The starting design is a nanobody modelled against the strands of a cyanophage outer membrane protein-like beta-barrel domain-containing protein, using all three CDR loops and part of its framework. Every structure and binding outcome here is a prediction, with no experimental measurement behind it.

Target: MKKIALAALALTASATPAFAGPYVESKHEFKGTDEDFSKQVHQGRVGYEWKMGKASPYIEGGLGYSVPDGGEGETFTALEIGSKYKITDSFSAYAKYENIFQKDDTRDWKVELGTKYKF

Starting design: QVQLQESGGGLVQPGGSLRLSCAASGLTSSFDAMSWYRQAPGKERELVATTFSIINLSQYADSVKGRFTISRDNAKNTVSLQMNSLKPEDTAVYYCNLINIGGLLVYDYWGQGTQVTVSS

Predicted complex (target, then binder):
């Protein structure tokens, strides 16, 4: 068993080909409506990304914590699969499928598709 | 202890076909991603194809698109690589790779490889 993210990523994953590699990420959201703060969400994520020509598929998972204003915090886990596509120098796209697993075994899913064109 | 076993390699003439298989044993859950890599003598290991258990999304290196197809059997933690229209440049040792993510850990497993030789 190899633990890529905890082994300082790059060195213990030296057997990983140049076309693939582990990464870590954190995400911190503070959300509100007008002047009213609503909640904060914090996530630590680890992932593995492949480079396949114009496509960069990836898988990403992690743990998170959501705290509504005035409420109790809730933990959750996340699993996301996606790919980024550099179709041309000016045109890129992405697709991803995210699952959030709540403490009560509820699964919230999201499919997100996007494109970007640079003039 | 997780182990990956590749099978299906061999000698084939140009234009022929082979089907590789990779079975994972010792997993406590299903795999998250499985991939095929290959390494020709004197070259760096290169990614060939990737697939995921939770969604049927498969990605291919440009050099094999349209000729190779990756498929999976989540219940058996097995992936296969159907290789059609084989060329001498497809000659390599083919390796199976399995990625699992648990909490904030990435688990990375490799097979021992299976030889594919395309020669007239």
């Amino acid at each position: 068993m190899k633990k890529i993210a905890l082994a300082a990523l790059a060195l213990t994953a030296s057997a990983t080909p140049a076309f693939a590699g582990p990464y870590v990420e954190s995400k911190h959201e503070f959300k509100g409506t007008d002047e009213d703060f609503s909640k904060q969400v914090h996530q630590g994520r680890v992932g593995y990304e492949w480079k396949m020509g114009k496509a960069s598929p990836y898988i990403e998972g992690g743990l998170g914590y959501s705290v509504p204003d005035g409420g109790e915090g809730e933990t959750f886990t996340a699993l996301e699969i996606g790919s980024k596509y550099k179709i041309t120098d000016s045109f890129s796209a992405y697709a991803k499928y995210e699952n959030i697993f709540q403490k009560d075994d509820t699964r919230d899913w999201k499919v997100e598709l996007g494109t970007k064109y640079k003039f | 202890q997780v182990q990956l076993q590749e099978s299906g390699g061999g000698l084939v003439q140009p234009g022929g076909s082979l089907r590789l298989s990779c079975a994972a044993s010792g997993l406590t859950s299903s795999f998250d991603a499985m991939s095929w890599y290959r390494q020709a003598p004197g070259k760096e290991r290169e990614l060939v194809a990737t697939t995921f258990s939770i969604i049927n999304l498969s990605q291919y290196a440009d050099s094999v698109k349209g000729r190779f197809t990756i498929s999976r059997d989540n219940a058996k933690n097995t992936v296969s690589l159907q290789m059609n229209s084989l060329k001498p440049e497809d000659t390599a040792v083919y390796y199976c790779n399995l990625i699992n993510i648990g909490g904030l850990l990435v688990y990375d497993y490799w097979g021992q490889g299976t030889q594919v030789t395309v020669s007239s």

Residues are numbered sequentially along each chain, not by an antibody scheme. The target's Trp50 is a hub, hydrogen-bonded to the binder's Ser35 and Tyr37 and surrounded by binder residues Ala33, Leu47, Thr50, Phe52 and Ile99. CDR2 covers target Ile81 and Tyr97, while CDR3 lies across target Val46, Ile59 and Leu63 and forms backbone hydrogen bonds with the target's N-terminal strand.

Each candidate makes replacements in the parent, the best binder design so far. The parent changes only when a candidate improves on it.

## Candidate 1

Problem: In CDR3, what follows from changing isoleucine 101 to lysine and leucine 105 to arginine?

Solution: Predicted affinity decreases sharply, and no reliable binding pose emerges. In the parent, Ile101 rests on target Ile59, Glu60 and Gly61, and Leu105 on target Lys3 and Leu6. Two positive charges probably suit these largely nonpolar contacts poorly.

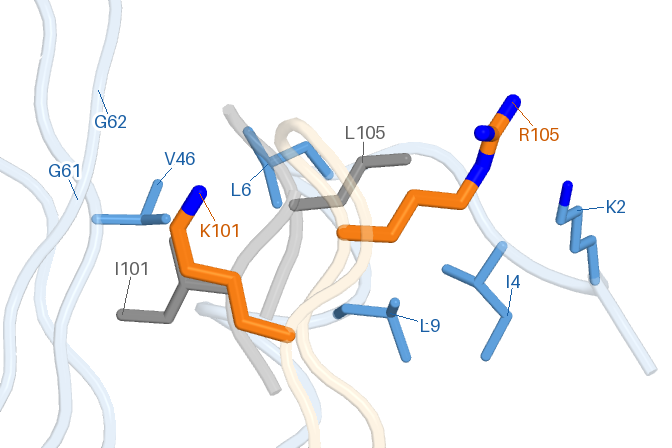
Isoleucine 101 to lysine and leucine 105 to arginine, with old side chains gray, new ones orange, and target residues including Leu6, Val46 and Gly61 blue. Throughout, dashed lines are the polar contacts of just the one model drawn; the text follows the consensus of the predictions, so the two can differ.

## Candidate 2

Problem: How does CDR3 respond to changing leucine 104 to aspartate and leucine 105 to glycine?

Solution: The candidate is predicted to bind worse, and its placement is uncertain. The parent's Leu104 covers target Gly44, Val46 and Leu63, which offer nothing to compensate a buried charge. Glycine also removes the neighboring side chain and may loosen the loop.

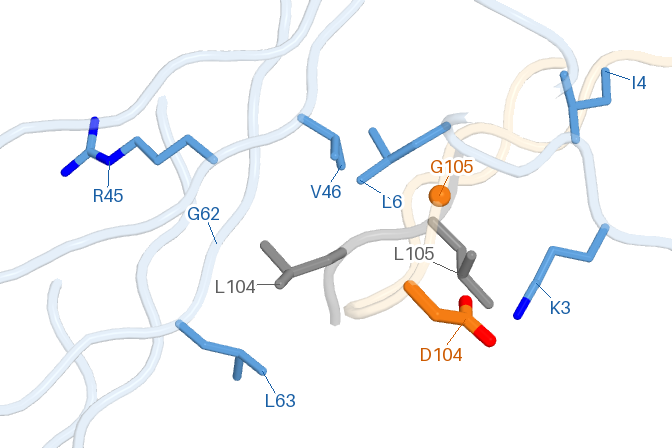
Leucine 104 to aspartate and leucine 105 to glycine, near target Leu6, Val46 and Leu63.

## Candidate 3

Problem: What happens on changing isoleucine 101 to threonine and leucine 104 to valine, both in CDR3?

Solution: A much weaker binder is expected, with no dependable pose. Neither replacement adds charge, but both shrink side chains that cover the target around Ile59 and Val46, and threonine adds polarity. This surface seems to need nonpolar bulk.

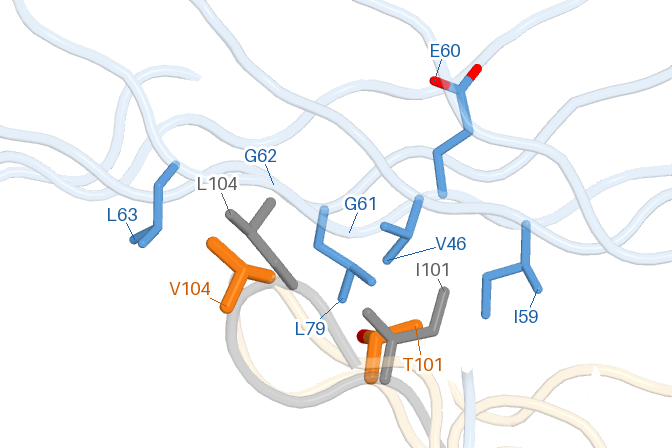
Isoleucine 101 to threonine and leucine 104 to valine, near target Val46, Ile59 and Leu63.

## Candidate 4

Problem: Each CDR takes one replacement: serine 35 to glutamate, phenylalanine 52 to methionine and tyrosine 109 to phenylalanine. What results?

Solution: Predicted affinity decreases greatly, leaving the pose unresolved. Glutamate puts a charge where Ser35 hydrogen-bonds to target Trp50, and methionine removes a ring spanning target Trp50, Tyr58, Ile59 and Ile81. Either seems likelier to matter than losing the hydroxyl of Tyr109, which meets target Met1.

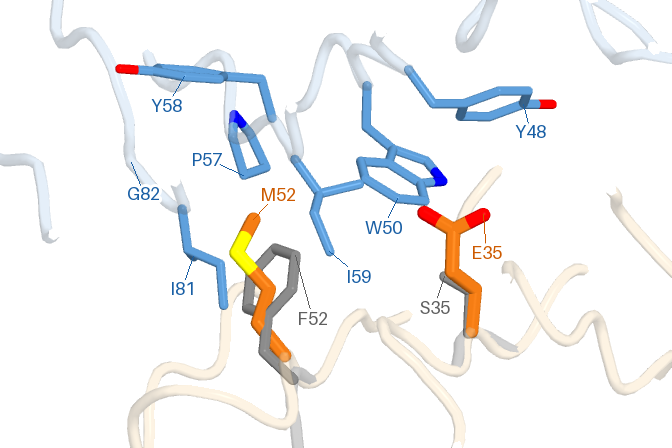
Phenylalanine 52 to methionine and serine 35 to glutamate, laid onto the parent's pose near target Trp50, Ile59 and Ile81.

## Candidate 5

Problem: What comes of leucine 57 to valine in CDR2, with glycine 103 to serine and tyrosine 109 to arginine in CDR3?

Solution: This candidate is predicted to bind worse and cannot be placed reliably. The parent's Leu57 only grazes target Ile81, Gly103 skims the target around Gly62, and Tyr109 meets target Met1. Glycine may permit a loop shape that serine resists, but these contacts leave the cause open.

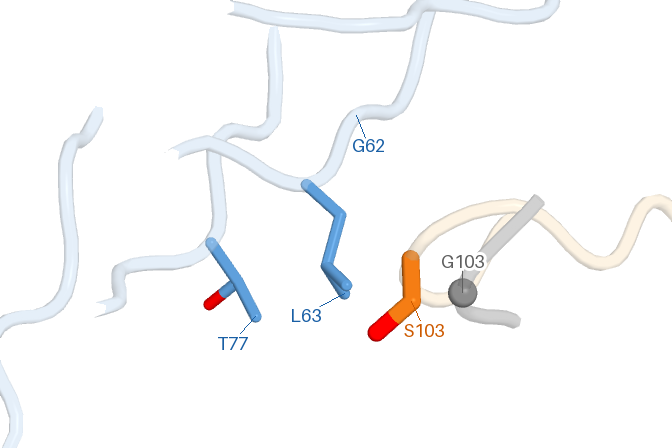
Glycine 103 to serine, beside target Gly62, Leu63 and Thr77.

## Candidate 6

Problem: How does the design fare with isoleucine 54 to phenylalanine in CDR2 and leucine 105 to valine in CDR3?

Solution: Predicted affinity is about the same, so the parent stays. Phe54 keeps target Ile81 and trades Tyr97 for Ile59 and Leu79. Val105 gives up target Lys3 and Leu6 for glancing contacts nearby, and packing on target Tyr58 and Gly61 is lost elsewhere. Gains and losses appear to cancel.

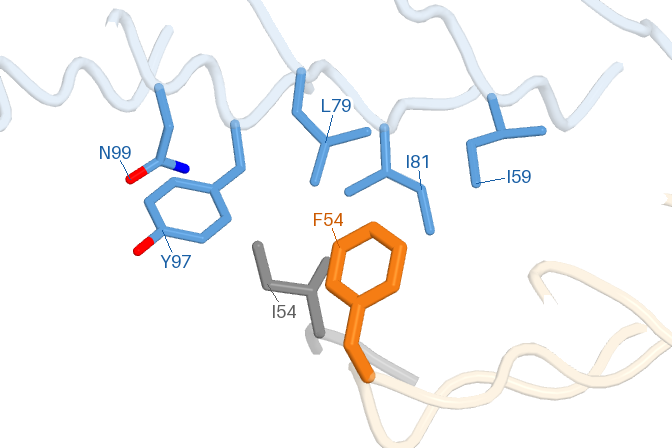
Isoleucine 54 to phenylalanine, among target Ile59, Leu79, Ile81 and Tyr97.

## Candidate 7

Problem: What is the effect of leucine 104 to valine and tyrosine 107 to lysine in CDR3?

Solution: It is expected to be a weaker binder, with no settled pose. Valine may fall short of target Val46 and Leu63, while lysine brings a like charge to where Tyr107 lies against target Lys3.

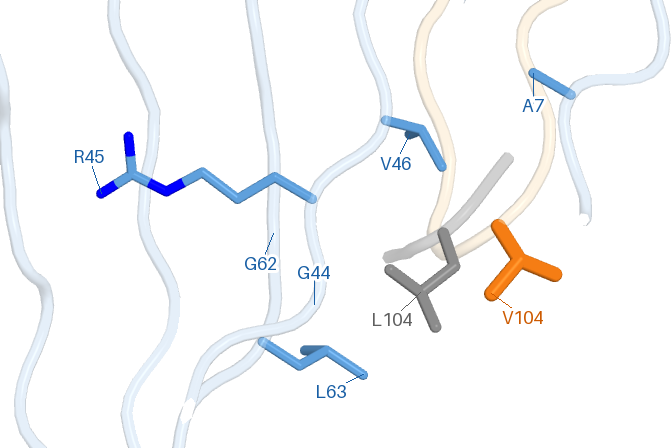
Leucine 104 to valine, near target Gly44, Val46 and Leu63.

## Candidate 8

Problem: What if CDR3's glycine moves along, through glycine 103 to serine and leucine 104 to glycine?

Solution: Predicted affinity decreases, and the binding geometry is uncertain. Position 104 now has no side chain to cover target Val46 and Leu63. That is a plausible cause, although serine could also reshape the turn.

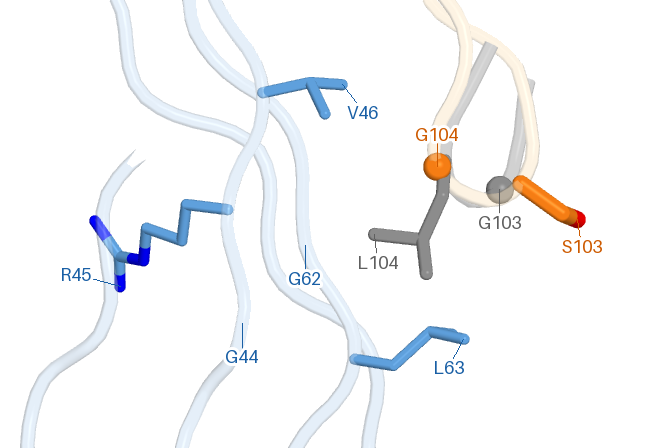
Leucine 104 to glycine and glycine 103 to serine, near target Val46, Gly62 and Leu63.

## Candidate 9

Problem: What follows from phenylalanine 31 to tryptophan in CDR1 and valine 106 to isoleucine in CDR3?

Solution: The candidate is predicted to bind better and becomes the parent. Ile106 keeps target Val46 and adds Pro22 and Gly47, although the backbone hydrogen bond to target Ile4 goes. The binder's Tyr37 and Leu47 gain target Phe19, and its Leu57 gains target Gly82. Position 31 has no consistent contact before or after, so isoleucine's extra carbon is the more visible explanation, but its effect is not isolated.

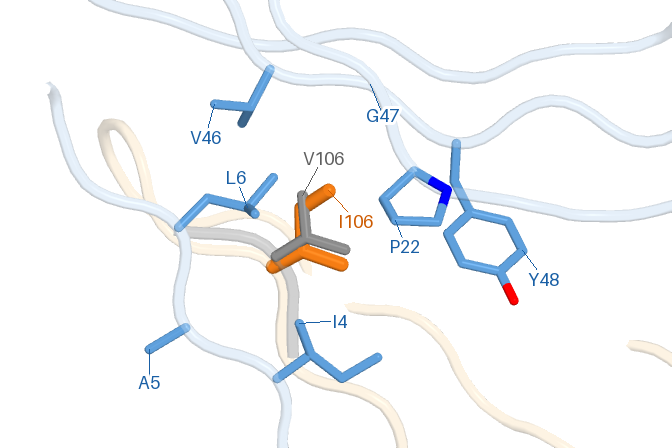
Valine 106 to isoleucine, beside target Pro22, Val46 and Gly47.

## Candidate 10

Problem: How does CDR2 respond to threonine 50 to tyrosine and leucine 57 to proline?

Solution: Predicted affinity decreases steeply. Thr50 sits against target Trp50, whereas the larger tyrosine meets target Met52 and Pro57. The new proline loses target Gly82, and other losses include binder Ser35's hydrogen bond to target Trp50. Crowding at the hub and a constrained loop backbone may both contribute.

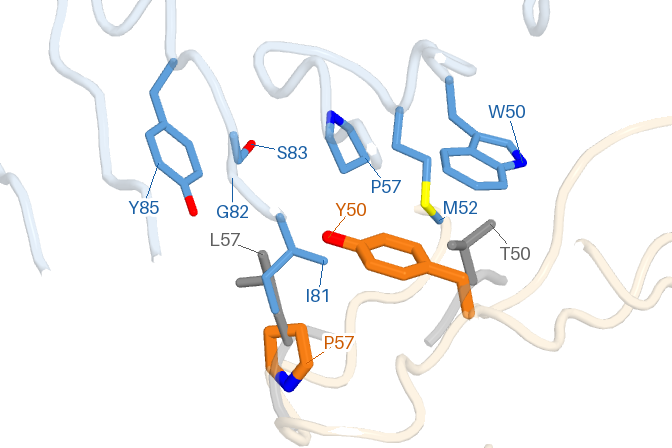
Threonine 50 to tyrosine and leucine 57 to proline, near target Trp50, Met52 and Gly82.

## Candidate 11

Problem: What results from serine 35 to glutamine, glutamine 59 to leucine and tyrosine 107 to glutamine, one in each CDR?

Solution: The design is predicted to bind far worse. Gln35 still hydrogen-bonds to target Trp50. Leu59 keeps target Met52 and Pro57 but cannot hydrogen-bond to Tyr85, and Gln107 loses a light touch on target Lys3 and Ile4. The binder shifts, gaining a backbone hydrogen bond to target Gly62 while shedding contacts with Phe19 and Tyr58. Added bulk at position 35 may drive that shift.

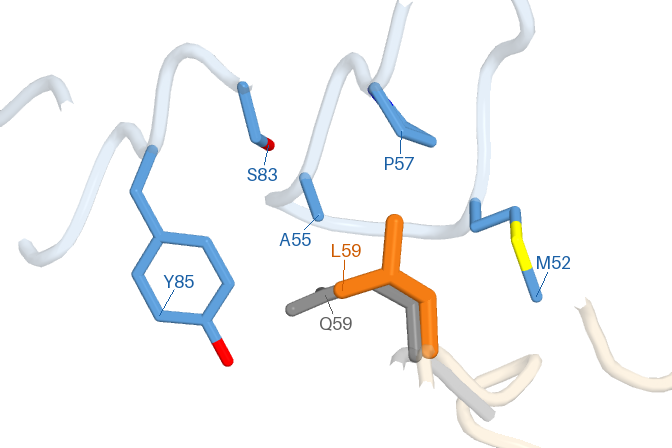
Glutamine 59 to leucine, near target Met52, Pro57 and Tyr85.

## Candidate 12

Problem: CDR3 takes leucine 104 to tryptophan, aspartate 108 to glutamine and tyrosine 109 to glutamine. How does it fare?

Solution: A weaker binder is expected. Trp104 contacts target Gly44 and Val46 but loses Arg45 and Leu63, and two framework contacts with target Phe19 disappear. Gln108 gains a hydrogen bond to target Tyr48, while position 109 stays marginal. Shape, as well as size, appears to matter at position 104.

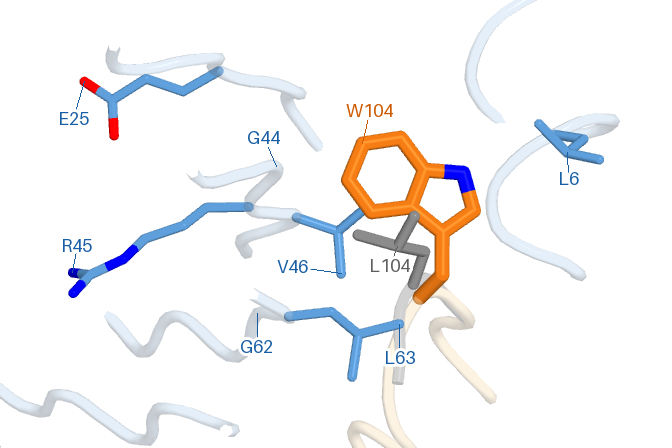
Leucine 104 to tryptophan, beside target Gly44, Arg45, Val46 and Leu63.

## Candidate 13

Problem: What comes of leucine 57 to aspartate in CDR2 and tyrosine 107 to serine in CDR3?

Solution: Predicted affinity decreases greatly, and no trustworthy pose remains. This parent's Tyr107 only brushes target Lys3 and Ile4, whereas Leu57 lies on target Gly82. Stripping water from a carboxylate there would probably be costly, though serine may share responsibility.

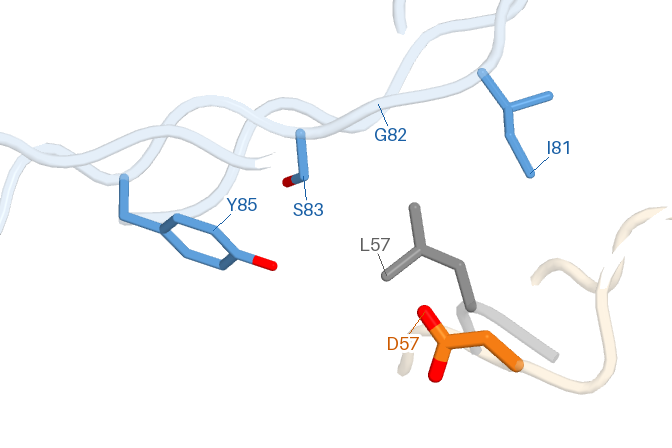
Leucine 57 to aspartate, near target Ile81, Gly82 and Ser83.

## Candidate 14

Problem: What happens with aspartate 32 to tryptophan in CDR1 and isoleucine 99 to leucine in CDR3?

Solution: Predicted affinity increases, and both replacements carry forward. Their own contacts explain little: Trp32 touches target Ile59 more lightly than aspartate does, and Leu99 keeps target Tyr48 and Trp50. However, the binder's Trp31 now settles on target Leu79, Glu80 and Ile81. The replacements may act indirectly, bringing this broad ring onto the target.

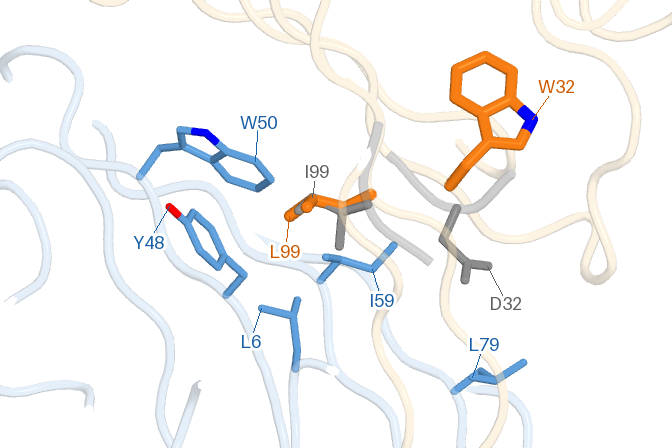
Isoleucine 99 to leucine and aspartate 32 to tryptophan, near target Tyr48, Trp50 and Ile59.

## Candidate 15

Problem: What is the effect of leucine 57 to isoleucine in CDR2 and isoleucine 106 to valine in CDR3?

Solution: The candidate is predicted to bind worse. Position 57 keeps target Gly82 but loses Ser83, and position 106 keeps target Val46 but loses Gly47. Contacts with target Leu79 and Met1 also drop away elsewhere. Together with candidate 9, this suggests that reach matters at position 106, though neither changes it alone.

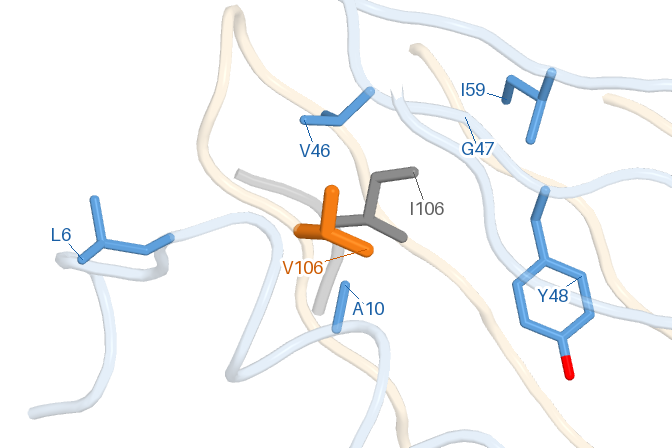
Isoleucine 106 to valine, beside target Val46, Gly47 and Tyr48.

## Candidate 16

Problem: What follows from isoleucine 55 to valine and leucine 57 to methionine in CDR2, with aspartate 108 to glutamate in CDR3?

Solution: This is expected to be a stronger binder, and it becomes the parent. Met57 adds target Pro57 to Gly82 and Ser83. Val55 retains target Ile81 and Tyr97, Glu108 stays peripheral, and binder Phe52 loses target Tyr58. Methionine's long, flexible side chain plausibly fits this surface more closely, but all three replacements could contribute.

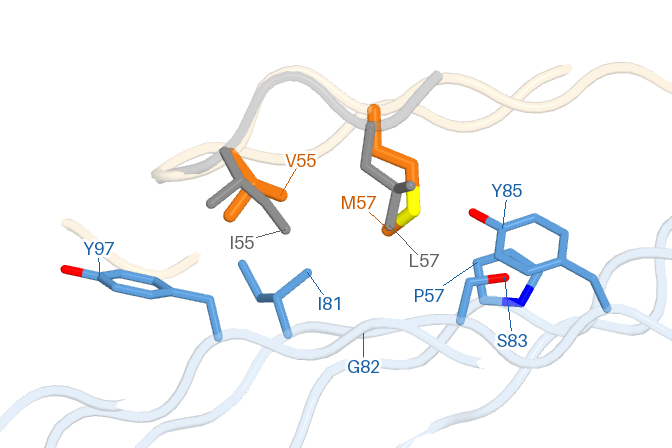
Leucine 57 to methionine and isoleucine 55 to valine, near target Pro57, Ile81, Gly82 and Tyr97.

## Candidate 17

Problem: How does the design respond to threonine 50 to aspartate in CDR2 and tyrosine 107 to serine in CDR3?

Solution: It is predicted to bind far worse, without a well-defined pose. Aspartate places a charge where threonine meets target Trp50, and serine removes the ring lying against target Lys3. Burying a charge at the hub is a likely penalty.

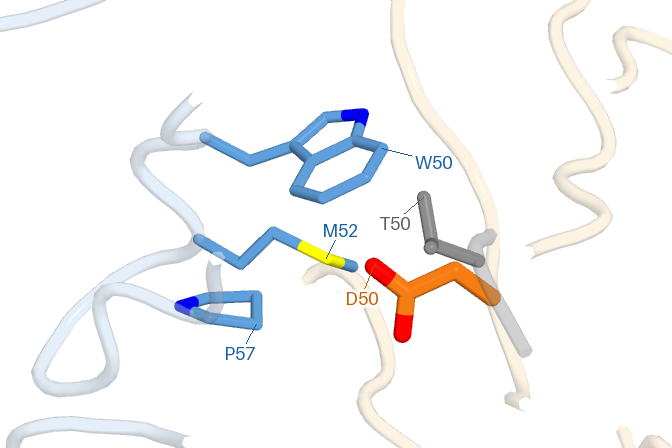
Threonine 50 to aspartate, beside target Trp50, Met52 and Pro57.

## Candidate 18

Problem: What results from glycine 102 to serine and tyrosine 109 to lysine in CDR3?

Solution: Predicted affinity is essentially unchanged, and the parent is kept. Gly102 grazes target Leu79 and Tyr109 rests on target Met1, while neither new residue holds a contact. Both contacts therefore seem dispensable.

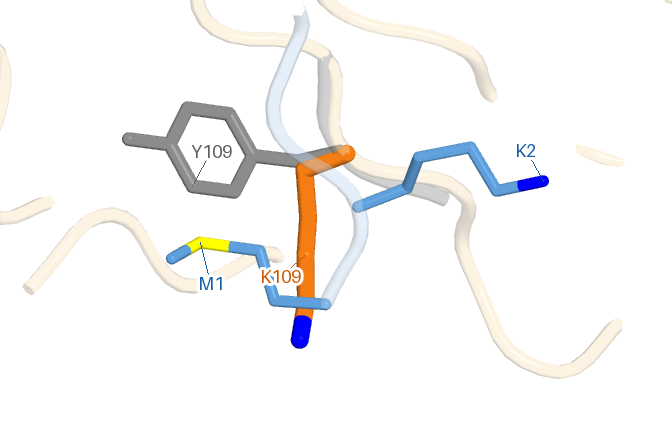
Tyrosine 109 to lysine, near target Met1 and Lys2.

## Candidate 19

Problem: What comes of tryptophan 31 to histidine in CDR1 and isoleucine 54 to methionine in CDR2?

Solution: A much weaker binder is expected. His31 keeps target Leu79, Glu80 and Ile81, adding Ile59 and a hydrogen bond to the Glu60 backbone, but loses Tyr97 and Asn99. Met54 only skims target Ile81 and Tyr97, where isoleucine sits firmly. Contacts with target Phe19, Ala55 and Gly61 go elsewhere. The new hydrogen bond apparently cannot repay the lost packing.

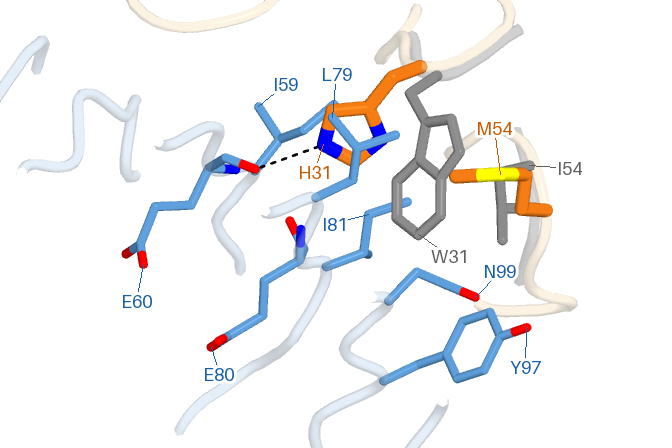
Tryptophan 31 to histidine and isoleucine 54 to methionine, near target Glu60, Ile81, Tyr97 and Asn99.

## What the predictions favor

Candidate 16 is the overall best and is predicted to bind far better than the start. It carries Trp31, Trp32, Val55, Met57, Leu99, Ile106 and Glu108.

Final design: QVQLQESGGGLVQPGGSLRLSCAASGLTSSWWAMSWYRQAPGKERELVATTFSIVNMSQYADSVKGRFTISRDNAKNTVSLQMNSLKPEDTAVYYCNLLNIGGLLIYEYWGQGTQVTVSS

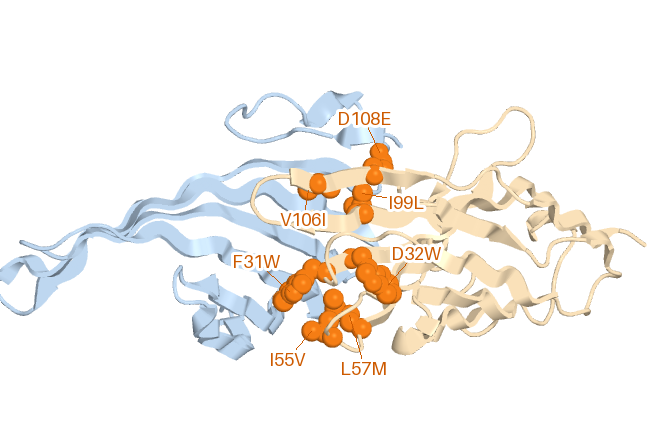
The final complex, with the target pale blue, the binder pale orange and side chains that differ from the start as orange spheres.

The predictions favor broad, well-fitted nonpolar cover across the target's strands. Because replacements always come in groups, preferences at single positions are inferences.

Around target Trp50, they favor the binder's Tyr37 hydrogen bond, nonpolar Ala33, Leu47, Phe52 and Leu99, and small, uncharged residues at positions 35 and 50. Target Ile81 and Tyr97 suit a large aromatic at binder position 31 and hydrophobic side chains at 54 (isoleucine or phenylalanine) and 55 (valine or isoleucine). Nearby, binder Met57 and Gln59 cover target Pro57. In CDR3, Ile101, Leu104 and Ile106 supply aliphatic bulk over target Val46, Gly47 and the stretch from Ile59 to Leu63, where glycines leave room for a binder's side chains.

The predictions disfavor charge at binder positions 35, 50, 57, 101 and 104, smaller side chains at 101, 104 and 106, large rings at 50 and 104, and proline at 57. Positions 102 and 109 look more tolerant. An added hydrogen bond is not favored when it comes with lost nonpolar packing.